# Antibody mutations at the surface of a VapC family toxin

The target was a VapC family toxin of a type II toxin-antitoxin system from Acidobacteriota, and the binder was an antibody Fv.

Target sequence: MSILLDTHVFIWAIGGENRLSKTARTLLEDPDEIIFLSAASSWEIAIKWSKGALDLPGNPGTFIPEAIAAARISKLSITIRDSCYVADLPFHHKDPFDRLLIAQAQANDLRIFTNDRSFKKYDVDVFWV

Starting Fv: VH: EVQLVESGGGLIQPGGSLRLSCVVSGFTISDSFMSWIRQAPGKGLEWVSVIFFQGIALYADSVKGRFTISRDSSQNTLYLQMNSLRAEDTAVYYCARQNGYIGAWGQGTLVTVSS VL: DIQMTQSPSPLSASVGDRVTITCQASQDIWTYLNWYQQKPGKAPKLLIHDASTLEAGVPSRFSGSGSGTDFTFTISSLQPEDIATYYCQQGYSSKTTFGGGTKVEIK

Predicted structure:
Amino acid sequence: MSILLDTHVFIWAIGGENRLSKTARTLLEDPDEIIFLSAASSWEIAIKWSKGALDLPGNPGTFIPEAIAAARISKLSITIRDSCYVADLPFHHKDPFDRLLIAQAQANDLRIFTNDRSFKKYDVDVFWV
Amino acid sequence: EVQLVESGGGLIQPGGSLRLSCVVSGFTISDSFMSWIRQAPGKGLEWVSVIFFQGIALYADSVKGRFTISRDSSQNTLYLQMNSLRAEDTAVYYCARQNGYIGAWGQGTLVTVSS
Amino acid sequence: DIQMTQSPSPLSASVGDRVTITCQASQDIWTYLNWYQQKPGKAPKLLIHDASTLEAGVPSRFSGSGSGTDFTFTISSLQPEDIATYYCQQGYSSKTTFGGGTKVEIK
């Protein structure tokens, strides 16, 4: 039972946790839970930071590894298989980062932590945060 | 206007505990990365800690295991719990907002650890 | 951790002199280097961020340059009110670190 974080859920977890449910916070703090952050999310974060749309305590290239290590979050790389699997998804989203997260969750049997109702339209296990 | 106001400093014996507070106005603490920075008398600046998530933070090696940074978003307040205090922890402690650089500083509160 | 080595450690100069302070990082920090001024009894004040960007309201006699590991802070014409200690700080890592400081005095 491994967890994949939606990008903004990760941001909430590191900066604004009062938006997370008690159950979500309990799971994120549980040492027995395996939690992933996708490279797709780190890519989205880096873009927002470079445009000035997101403040971070350091450069995303140092901050993201520091944050995931401190929070005991595991890295999830993007494979060619993952990226190509997006082609098989129905078009419920426009956001390419979200679609890649869904493809990775399906390919790796991961549960997605999100508050975006659009994720529930896909064949993926969703945990509402 | 942005204000950061520290309190809770004082004189304490080695091995003692102290909790510093920083009340913030002009921005929401939960939307920011908050840190503590200290300066021993006559010495340079030393970063102490930054908080990412309640209970998830980074610490300087010199304080890891003894100090705990935390926040209460409902009171817009940052805390530093300092346990097992040592003479070398004597410093002015500044509350700060960290965004790569430190753009906002409090006035500082003095902690003196002495027999 | 990224170590910041700052020199000179104290510095004496005359009013009107060009003052140069250097800062060296133990690893590449690109341009994520900031400069602060601290007067006695006061909190530090940010002067320059990201190596060369002057904060609003900071006099133009202050400037910064550099990238990678070697950075320079310059006061083009020292004024009496510039007596202070100056610190560099790397903002590259969330575990930020400061240089040892340079106390600038008028001789």
């Amino acid at each position: 039972m491994s967890i994949l974080l939606d990008t903004h859920v990760f941001i909430w977890a590191i900066g604004g946790e009062n938006r997370l449910s008690k159950t979500a916070r309990t799971l994120l703090e549980d040492p027995d839970e395996i939690i992933f952050l996708s490279a797709a999310s780190s890519w989205e974060i880096a873009i927002k930071w470079s445009k000035g749309a997101l403040d971070l305590p350091g450069n995303p290239g140092t901050f993201i590894p520091e944050a995931i290590a401190a929070a005991r979050i595991s890295k999830l790389s993007i494979t060619i298989r993952d990226s190509c699997y997006v082609a098989d998804l129905p078009f419920h989203h426009k956001d390419p980062f979200d679609r890649l997260l869904i493809a990775q969750a399906q390919a790796n049997d991961l549960r997605i932590f999100t508050n975006d109702r659009s994720f529930k339209k896909y064949d993926v296990d969703v945990f509402w945060v | 206007e942005v204000q950061l106001v520290e309190s809770g400093g004082g004189l304490i014996q080695p091995g003692g505990s102290l909790r510093l507070s920083c009340v913030v106005s002009g921005f929401t603490i939960s939307d920011s990365f908050m840190s503590w920075i200290r300066q021993a008398p006559g010495k340079g600046l030393e970063w102490v800690s930054v908080i990412f998530f309640q209970g998830i933070a980074l610490y300087a090696d010199s304080v890891k295991g003894r100090f705990t940074i935390s926040r209460d978003s409902s009171q817009n307040t940052l805390y530093l719990q300092m346990n097992s205090l040592r003479a070398e922890d004597t410093a002015v402690y500044y509350c700060a907002r960290q965004n790569g650089y430190i753009g906002a500083w409090g006035q500082g509160t003095l902690v003196t650890v002495s027999s | 951790d990224i170590q910041m080595t700052q020199s000179p450690s104290p510095l004496s100069a005359s009013v009107g002199d060009r003052v140069t302070i250097t800062c060296q990082a133990s690893q590449d920090i690109w341009t994520y280097l900031n400069w602060y001024q601290q007067k006695p009894g006061k909190a530090p004040k940010l002067l320059i961020h990201d190596a060369s960007t002057l904060e609003a309201g900071v006099p133009s006699r202050f400037s910064g340059s550099g990238s990678g590991t070697d950075f320079t802070f310059t006061i083009s014409s020292l004024q009496p009110e510039d007596i202070a200690t100056y610190y560099c700080q790397q903002g590259y890592s969330s575990k930020t670190t400061f240089g040892g400081g340079t106390k600038v005095e008028i001789k």

Residues were numbered sequentially along each chain, without an antibody numbering scheme. The target site combined a hydrophobic patch (A13, I14, L56, P57, F63, A67) with exposed loop backbone at G15 and D55 to N59. Around it lay the acidic E17 and E66, along with N18, W49, T62, A70 and A71.

All structures were computed, and every statement about binding is a prediction from a modeled interface, not a measurement. Each candidate was made from, and compared with, the best design so far, called the reference.

## CDR-H2 and the light-chain contacts

Candidate 1 changed L to H at VH position 58, and predicted affinity fell sharply. L58 had packed against target E66, whereas the mutant could not be placed reliably on the target. The rigid, polar imidazole may have been a poor substitute for leucine against the aliphatic part of the glutamate.

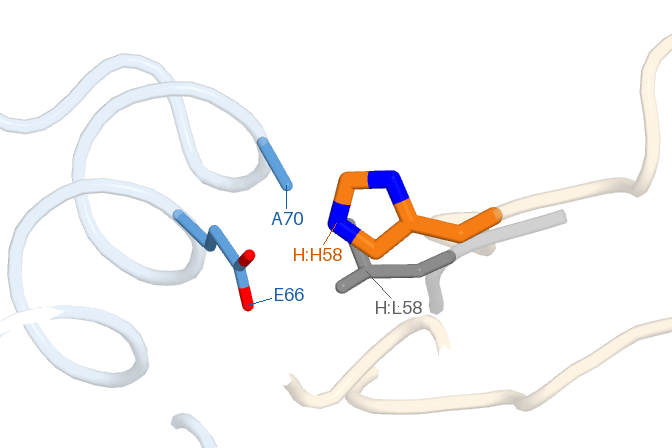
L to H at VH position 58 beside target E66 and A70, with the old side chain gray, the new one orange and target residues blue. Each close-up shows one of several predicted models, with close polar atoms joined by dashes; some don't hold up in repeat predictions, and the text doesn't count them.

Candidate 2 combined F to W at VH position 53 with S to A at VL position 93, and predicted affinity decreased. W53 kept the packing on target A13 and I14 and added a backbone hydrogen bond to I14. VL A93, lacking a hydroxyl, lost the hydrogen bond to target E66 and only grazed the surface. Either that loss or the bulkier ring could have been responsible.

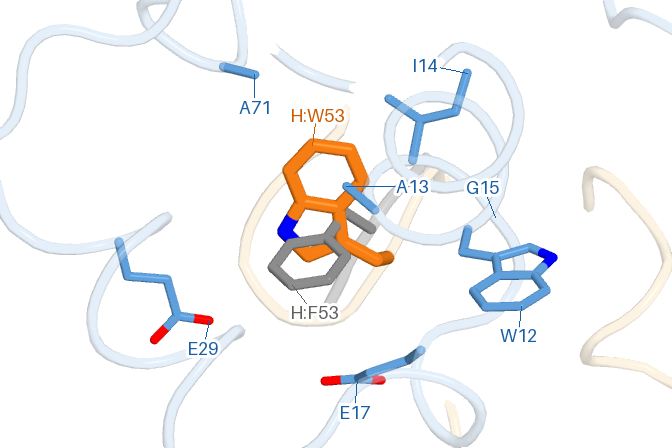
F to W at VH position 53, near target A13, I14, G15 and E17.

Candidate 3, with I to V at VH position 56 and Y to F at VL position 32, left predicted affinity about the same. V56 touched target A71 as well as the A70 that isoleucine had contacted. VL F32 still lay against target W49 and N59 but could no longer hydrogen-bond to N59. The starting design remained the reference.

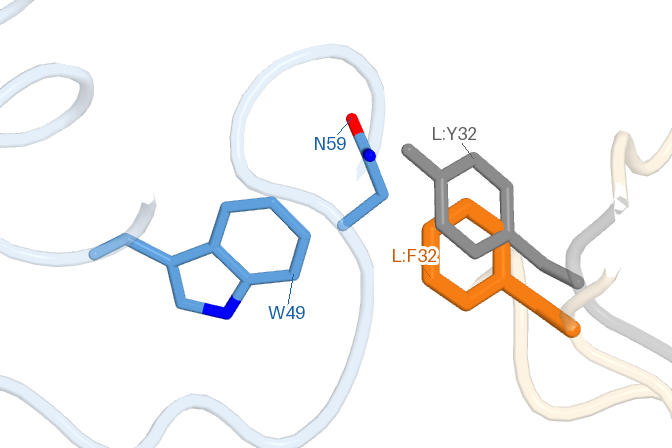
Y to F at VL position 32, with target W49 and N59.

## The central patch and its surroundings

Candidate 4 carried Q to L at VH position 98 and S to L at VL position 93. It was much less likely to bind, by the model, and no dependable complex emerged. Q98 had packed on target P57 and hydrogen-bonded to its backbone, while S93 had bonded to target E66. Leucine side chains can make neither bond, although the two effects could not be separated.

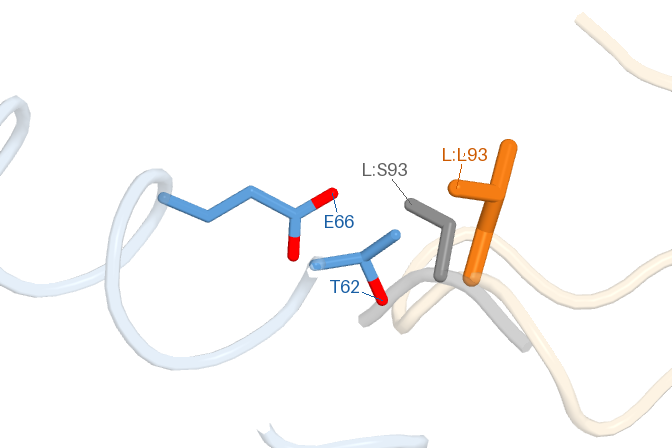
S to L at VL position 93, near target T62 and E66.

With F to L at VH position 33, candidate 5 showed a large decrease in predicted affinity. F33 had spanned target I14, L56, P57 and F63 at the center of the hydrophobic patch. The mutant's placement was uncertain, but leucine probably covered this surface less well than a flat ring.

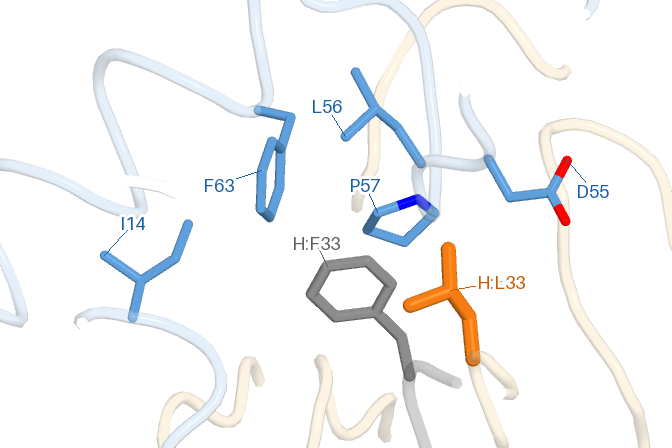
F to L at VH position 33, among target I14, L56, P57 and F63.

In candidate 6, F to R at VH position 52 made predicted affinity fall steeply. F52 had rested on target P57, F63, E66 and A67, and the model found no convincing arrangement for the mutant. Despite the nearby glutamate, this mostly nonpolar surface was likely a costly place to bury a charge.

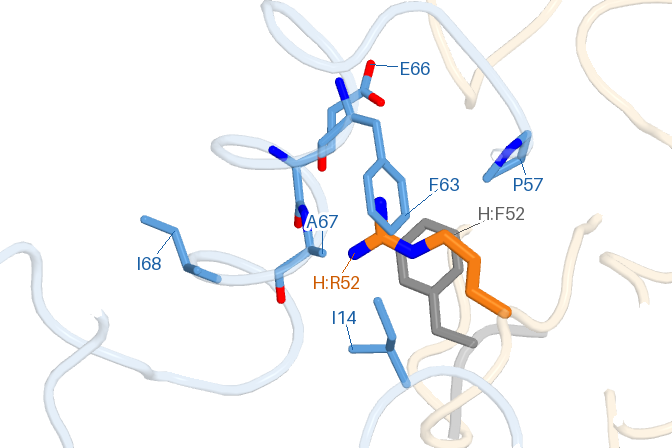
F to R at VH position 52, overlaid on the earlier design's pose, near target P57, F63, E66 and A67.

Candidate 7 introduced A to R at VH position 57 and was far less likely to bind, by the model. A57 had made no stable target contact, and the mutant's binding mode was unresolved, so the contacts did not explain the result.

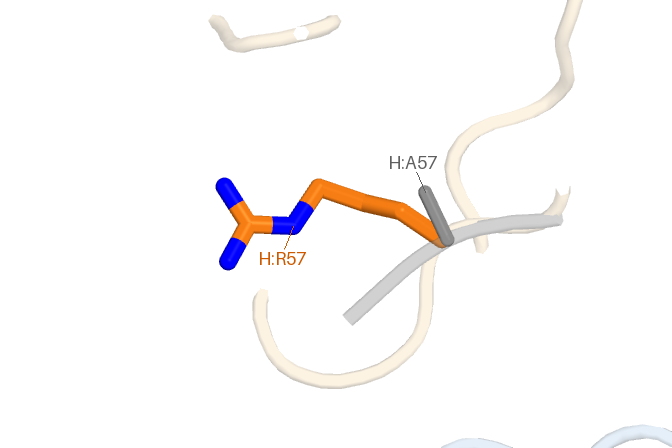
A to R at VH position 57, overlaid on the earlier design's pose, with no target residue close enough to draw.

Q to E at VH position 98, in candidate 8, decreased predicted affinity greatly and left the complex poorly defined. Glutamate has nearly the shape of glutamine but cannot donate a hydrogen bond to the backbone carbonyl of target P57. Together with candidate 4, this suggested that the position needed a neutral donor.

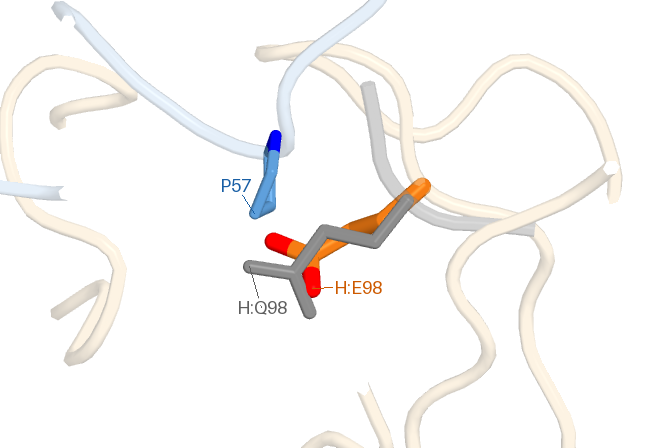
Q to E at VH position 98, next to target P57.

## The rims near target I14, N59 and E66

Candidate 9 paired F to S at VH position 53 with Q to S at VH position 54, and predicted affinity fell. S53 traded packing on target A13 and I14 for backbone hydrogen bonds with I14 and G15 and packing on G15. S54 lay against target I14, whereas Q54 had only brushed E17. VH R71 also lost its bond to the target G15 backbone. This pair alone did not show which mutation was costly.

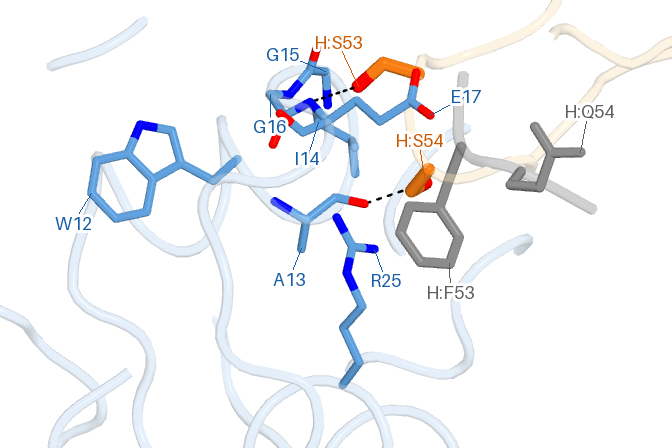
F to S at VH position 53 and Q to S at VH position 54, with the old binder overlaid on the new pose, near target A13 to E17.

Candidate 10 carried only Y to F at VL position 32, and predicted affinity dropped markedly. No trustworthy complex was obtained. Removing the hydroxyl that bonded to target N59 was a possible cause, but candidate 3 had tolerated the same mutation alongside VH V56. The contacts did not explain the discrepancy.

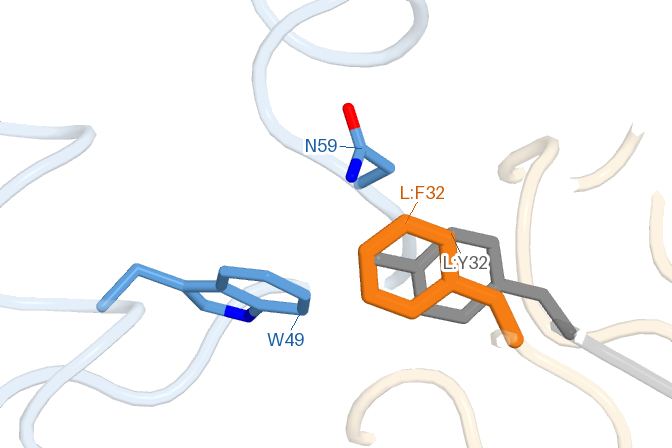
Y to F at VL position 32, beside target W49 and N59.

Candidate 11 combined Y to A at VL position 32 with S to E at VL position 94. By the model, it was much less likely to bind, and its position on the target was unsettled. Alanine removed the ring that had packed on target W49 and N59. Glutamate replaced a serine that had hydrogen-bonded to target E66, plausibly bringing like charges together. Either could have sufficed.

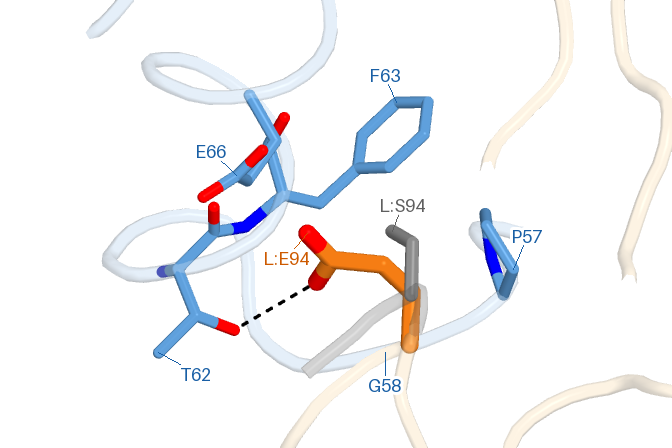
S to E at VL position 94, near target P57, T62, F63 and E66.

For candidate 12, F to W at VH position 52, predicted affinity decreased sharply. The mutant did not dock convincingly. Tryptophan was perhaps too large for the space that F52 had occupied against target P57, F63, E66 and A67, suggesting that hydrophobicity alone was not enough.

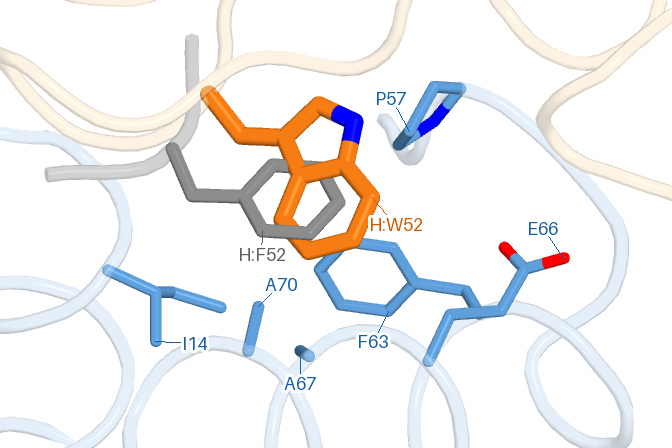
F to W at VH position 52, among target I14, P57, F63, E66 and A67.

Candidate 13 had F to L at VH position 53 and S to T at VL position 93, and predicted affinity fell. L53 made a backbone hydrogen bond with target I14 but lost the packing on A13 and I14. VL T93 touched target T62 and, despite its hydroxyl, no longer bonded to E66. Either loss may have contributed.

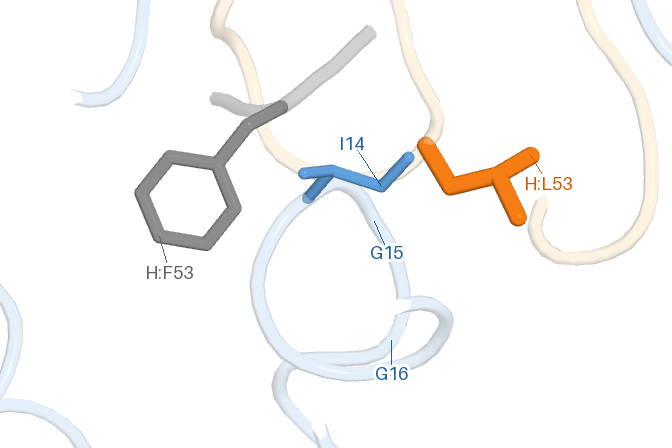
F to L at VH position 53, with the old binder overlaid on the new pose, near target I14, G15 and G16.

## The aromatic contacts and their neighbors

Candidate 14, with F to Y at VH position 33 and Y to F at VL position 92, was about as likely to bind as the reference, by the model. Y33 kept contact with target L56 and P57 but not with I14 or F63. VL F92 preserved the packing and hydrogen bonds at target N59 and T62, consistent with those bonds coming from its backbone. Neither mutation was retained.

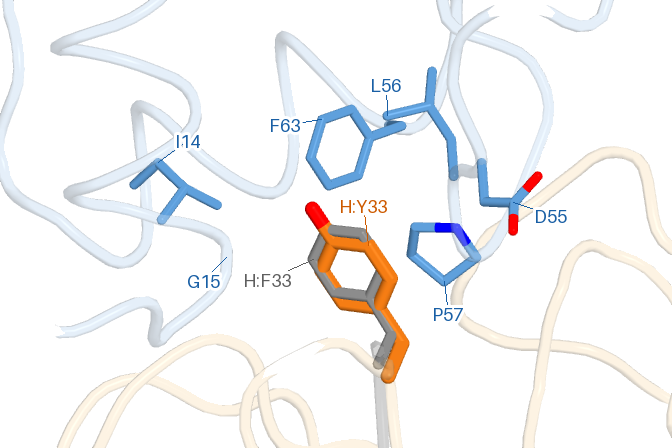
F to Y at VH position 33, near target I14, L56, P57 and F63.

Candidate 15 changed only F to S at VH position 53, and predicted affinity rose substantially. Where the ring had packed on target A13 and I14, serine hydrogen-bonded to the A13 backbone, made a backbone bond with I14, and packed on I14 and E17. VH F33 gained contact with target G15, and the VH Q54 backbone bonded to target E17, although VH R71 lost its bond to G15.

A small polar residue apparently let CDR-H2 settle against the exposed backbone at this helix end. The contrast with candidate 9 indicated that serine at VH position 54 had undone the benefit. Candidate 15 became the reference.

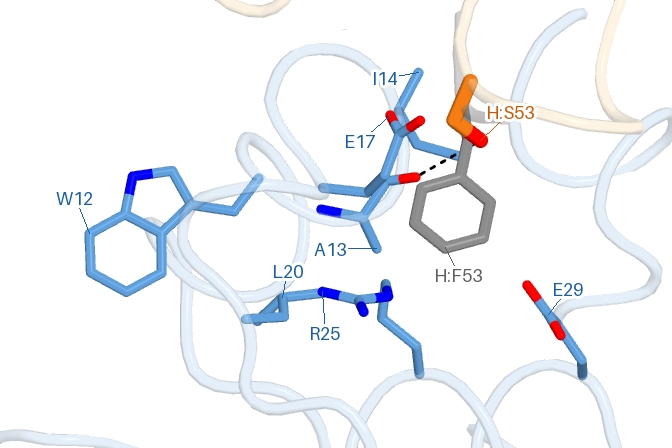
F to S at VH position 53, near target A13, I14 and E17.

Candidate 16 added F to L at VH position 52 and S to P at VL position 94, and predicted affinity increased. L52 kept the reference's packing on target I14, F63 and A67, gave up P57, and gained a backbone hydrogen bond with G15. VL P94 exchanged serine's hydrogen bonds to target E66 for broader packing on P57, T62, F63 and E66. VL S93 also lost its bond to E66, but VL K95 formed a salt bridge with it. The new packing and charge pairing may have outweighed the lost bonds, though neither mutation was tested alone. Both were kept.

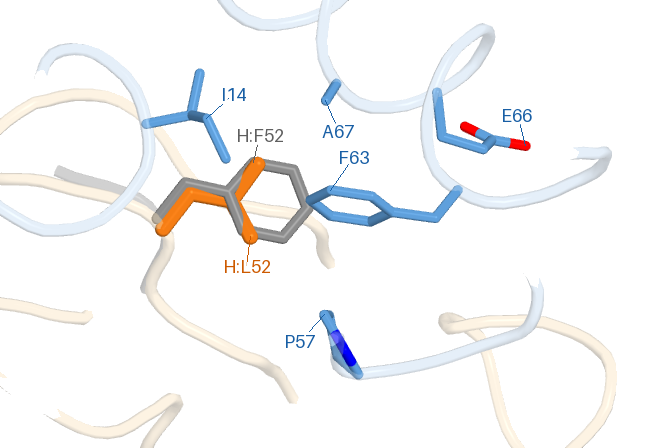
F to L at VH position 52, among target I14, P57, F63, E66 and A67.

## The resulting interface

Candidate 16 was the best design overall, carrying VH L52, VH S53 and VL P94. Its predicted affinity was far above that of the starting design, and its interface was modeled with confidence.

Final Fv: VH: EVQLVESGGGLIQPGGSLRLSCVVSGFTISDSFMSWIRQAPGKGLEWVSVILSQGIALYADSVKGRFTISRDSSQNTLYLQMNSLRAEDTAVYYCARQNGYIGAWGQGTLVTVSS VL: DIQMTQSPSPLSASVGDRVTITCQASQDIWTYLNWYQQKPGKAPKLLIHDASTLEAGVPSRFSGSGSGTDFTFTISSLQPEDIATYYCQQGYSPKTTFGGGTKVEIK

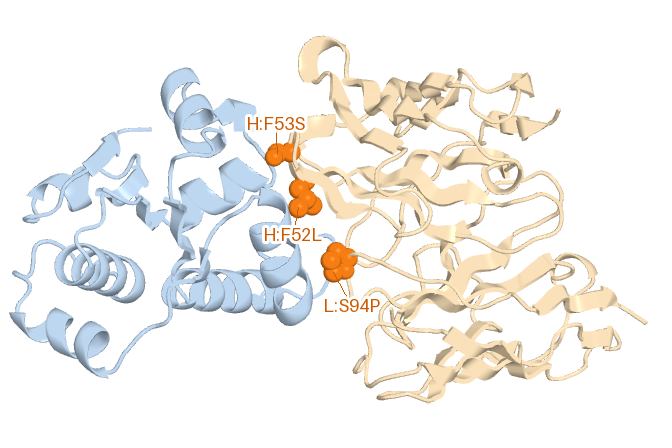
The whole final complex, with the target pale blue, the binder pale orange and side chains that differ from the start shown as orange spheres.

## What the target wants from a binder

On the hydrophobic patch, the predictions favored an aromatic ring at VH 33 and a nonpolar side chain no larger than phenylalanine at VH 52. Beside target A13 and I14, they favored a small hydrogen-bonding serine at VH 53, the only gain traced to a single mutation, with Q54 retained. VH 56 and 58 suited aliphatic residues.

Along target D55 to T62, the favored design kept the neutral donor VH Q98, the hydrogen bonds of VH N99 and G100, and rings at VL 32 and 92. Tyrosine was the safer choice at VL 32. Target E17 and E66 were paired with VH R71 and VL K95, and VL P94 was favored in combination with VH L52.

The predictions argued against leucine at VH 33, arginine or tryptophan at VH 52, arginine at VH 57, histidine at VH 58 and glutamate at VH 98. Glutamate at VL 94 and replacements of VL S93 also fared poorly, but were tested only alongside other mutations.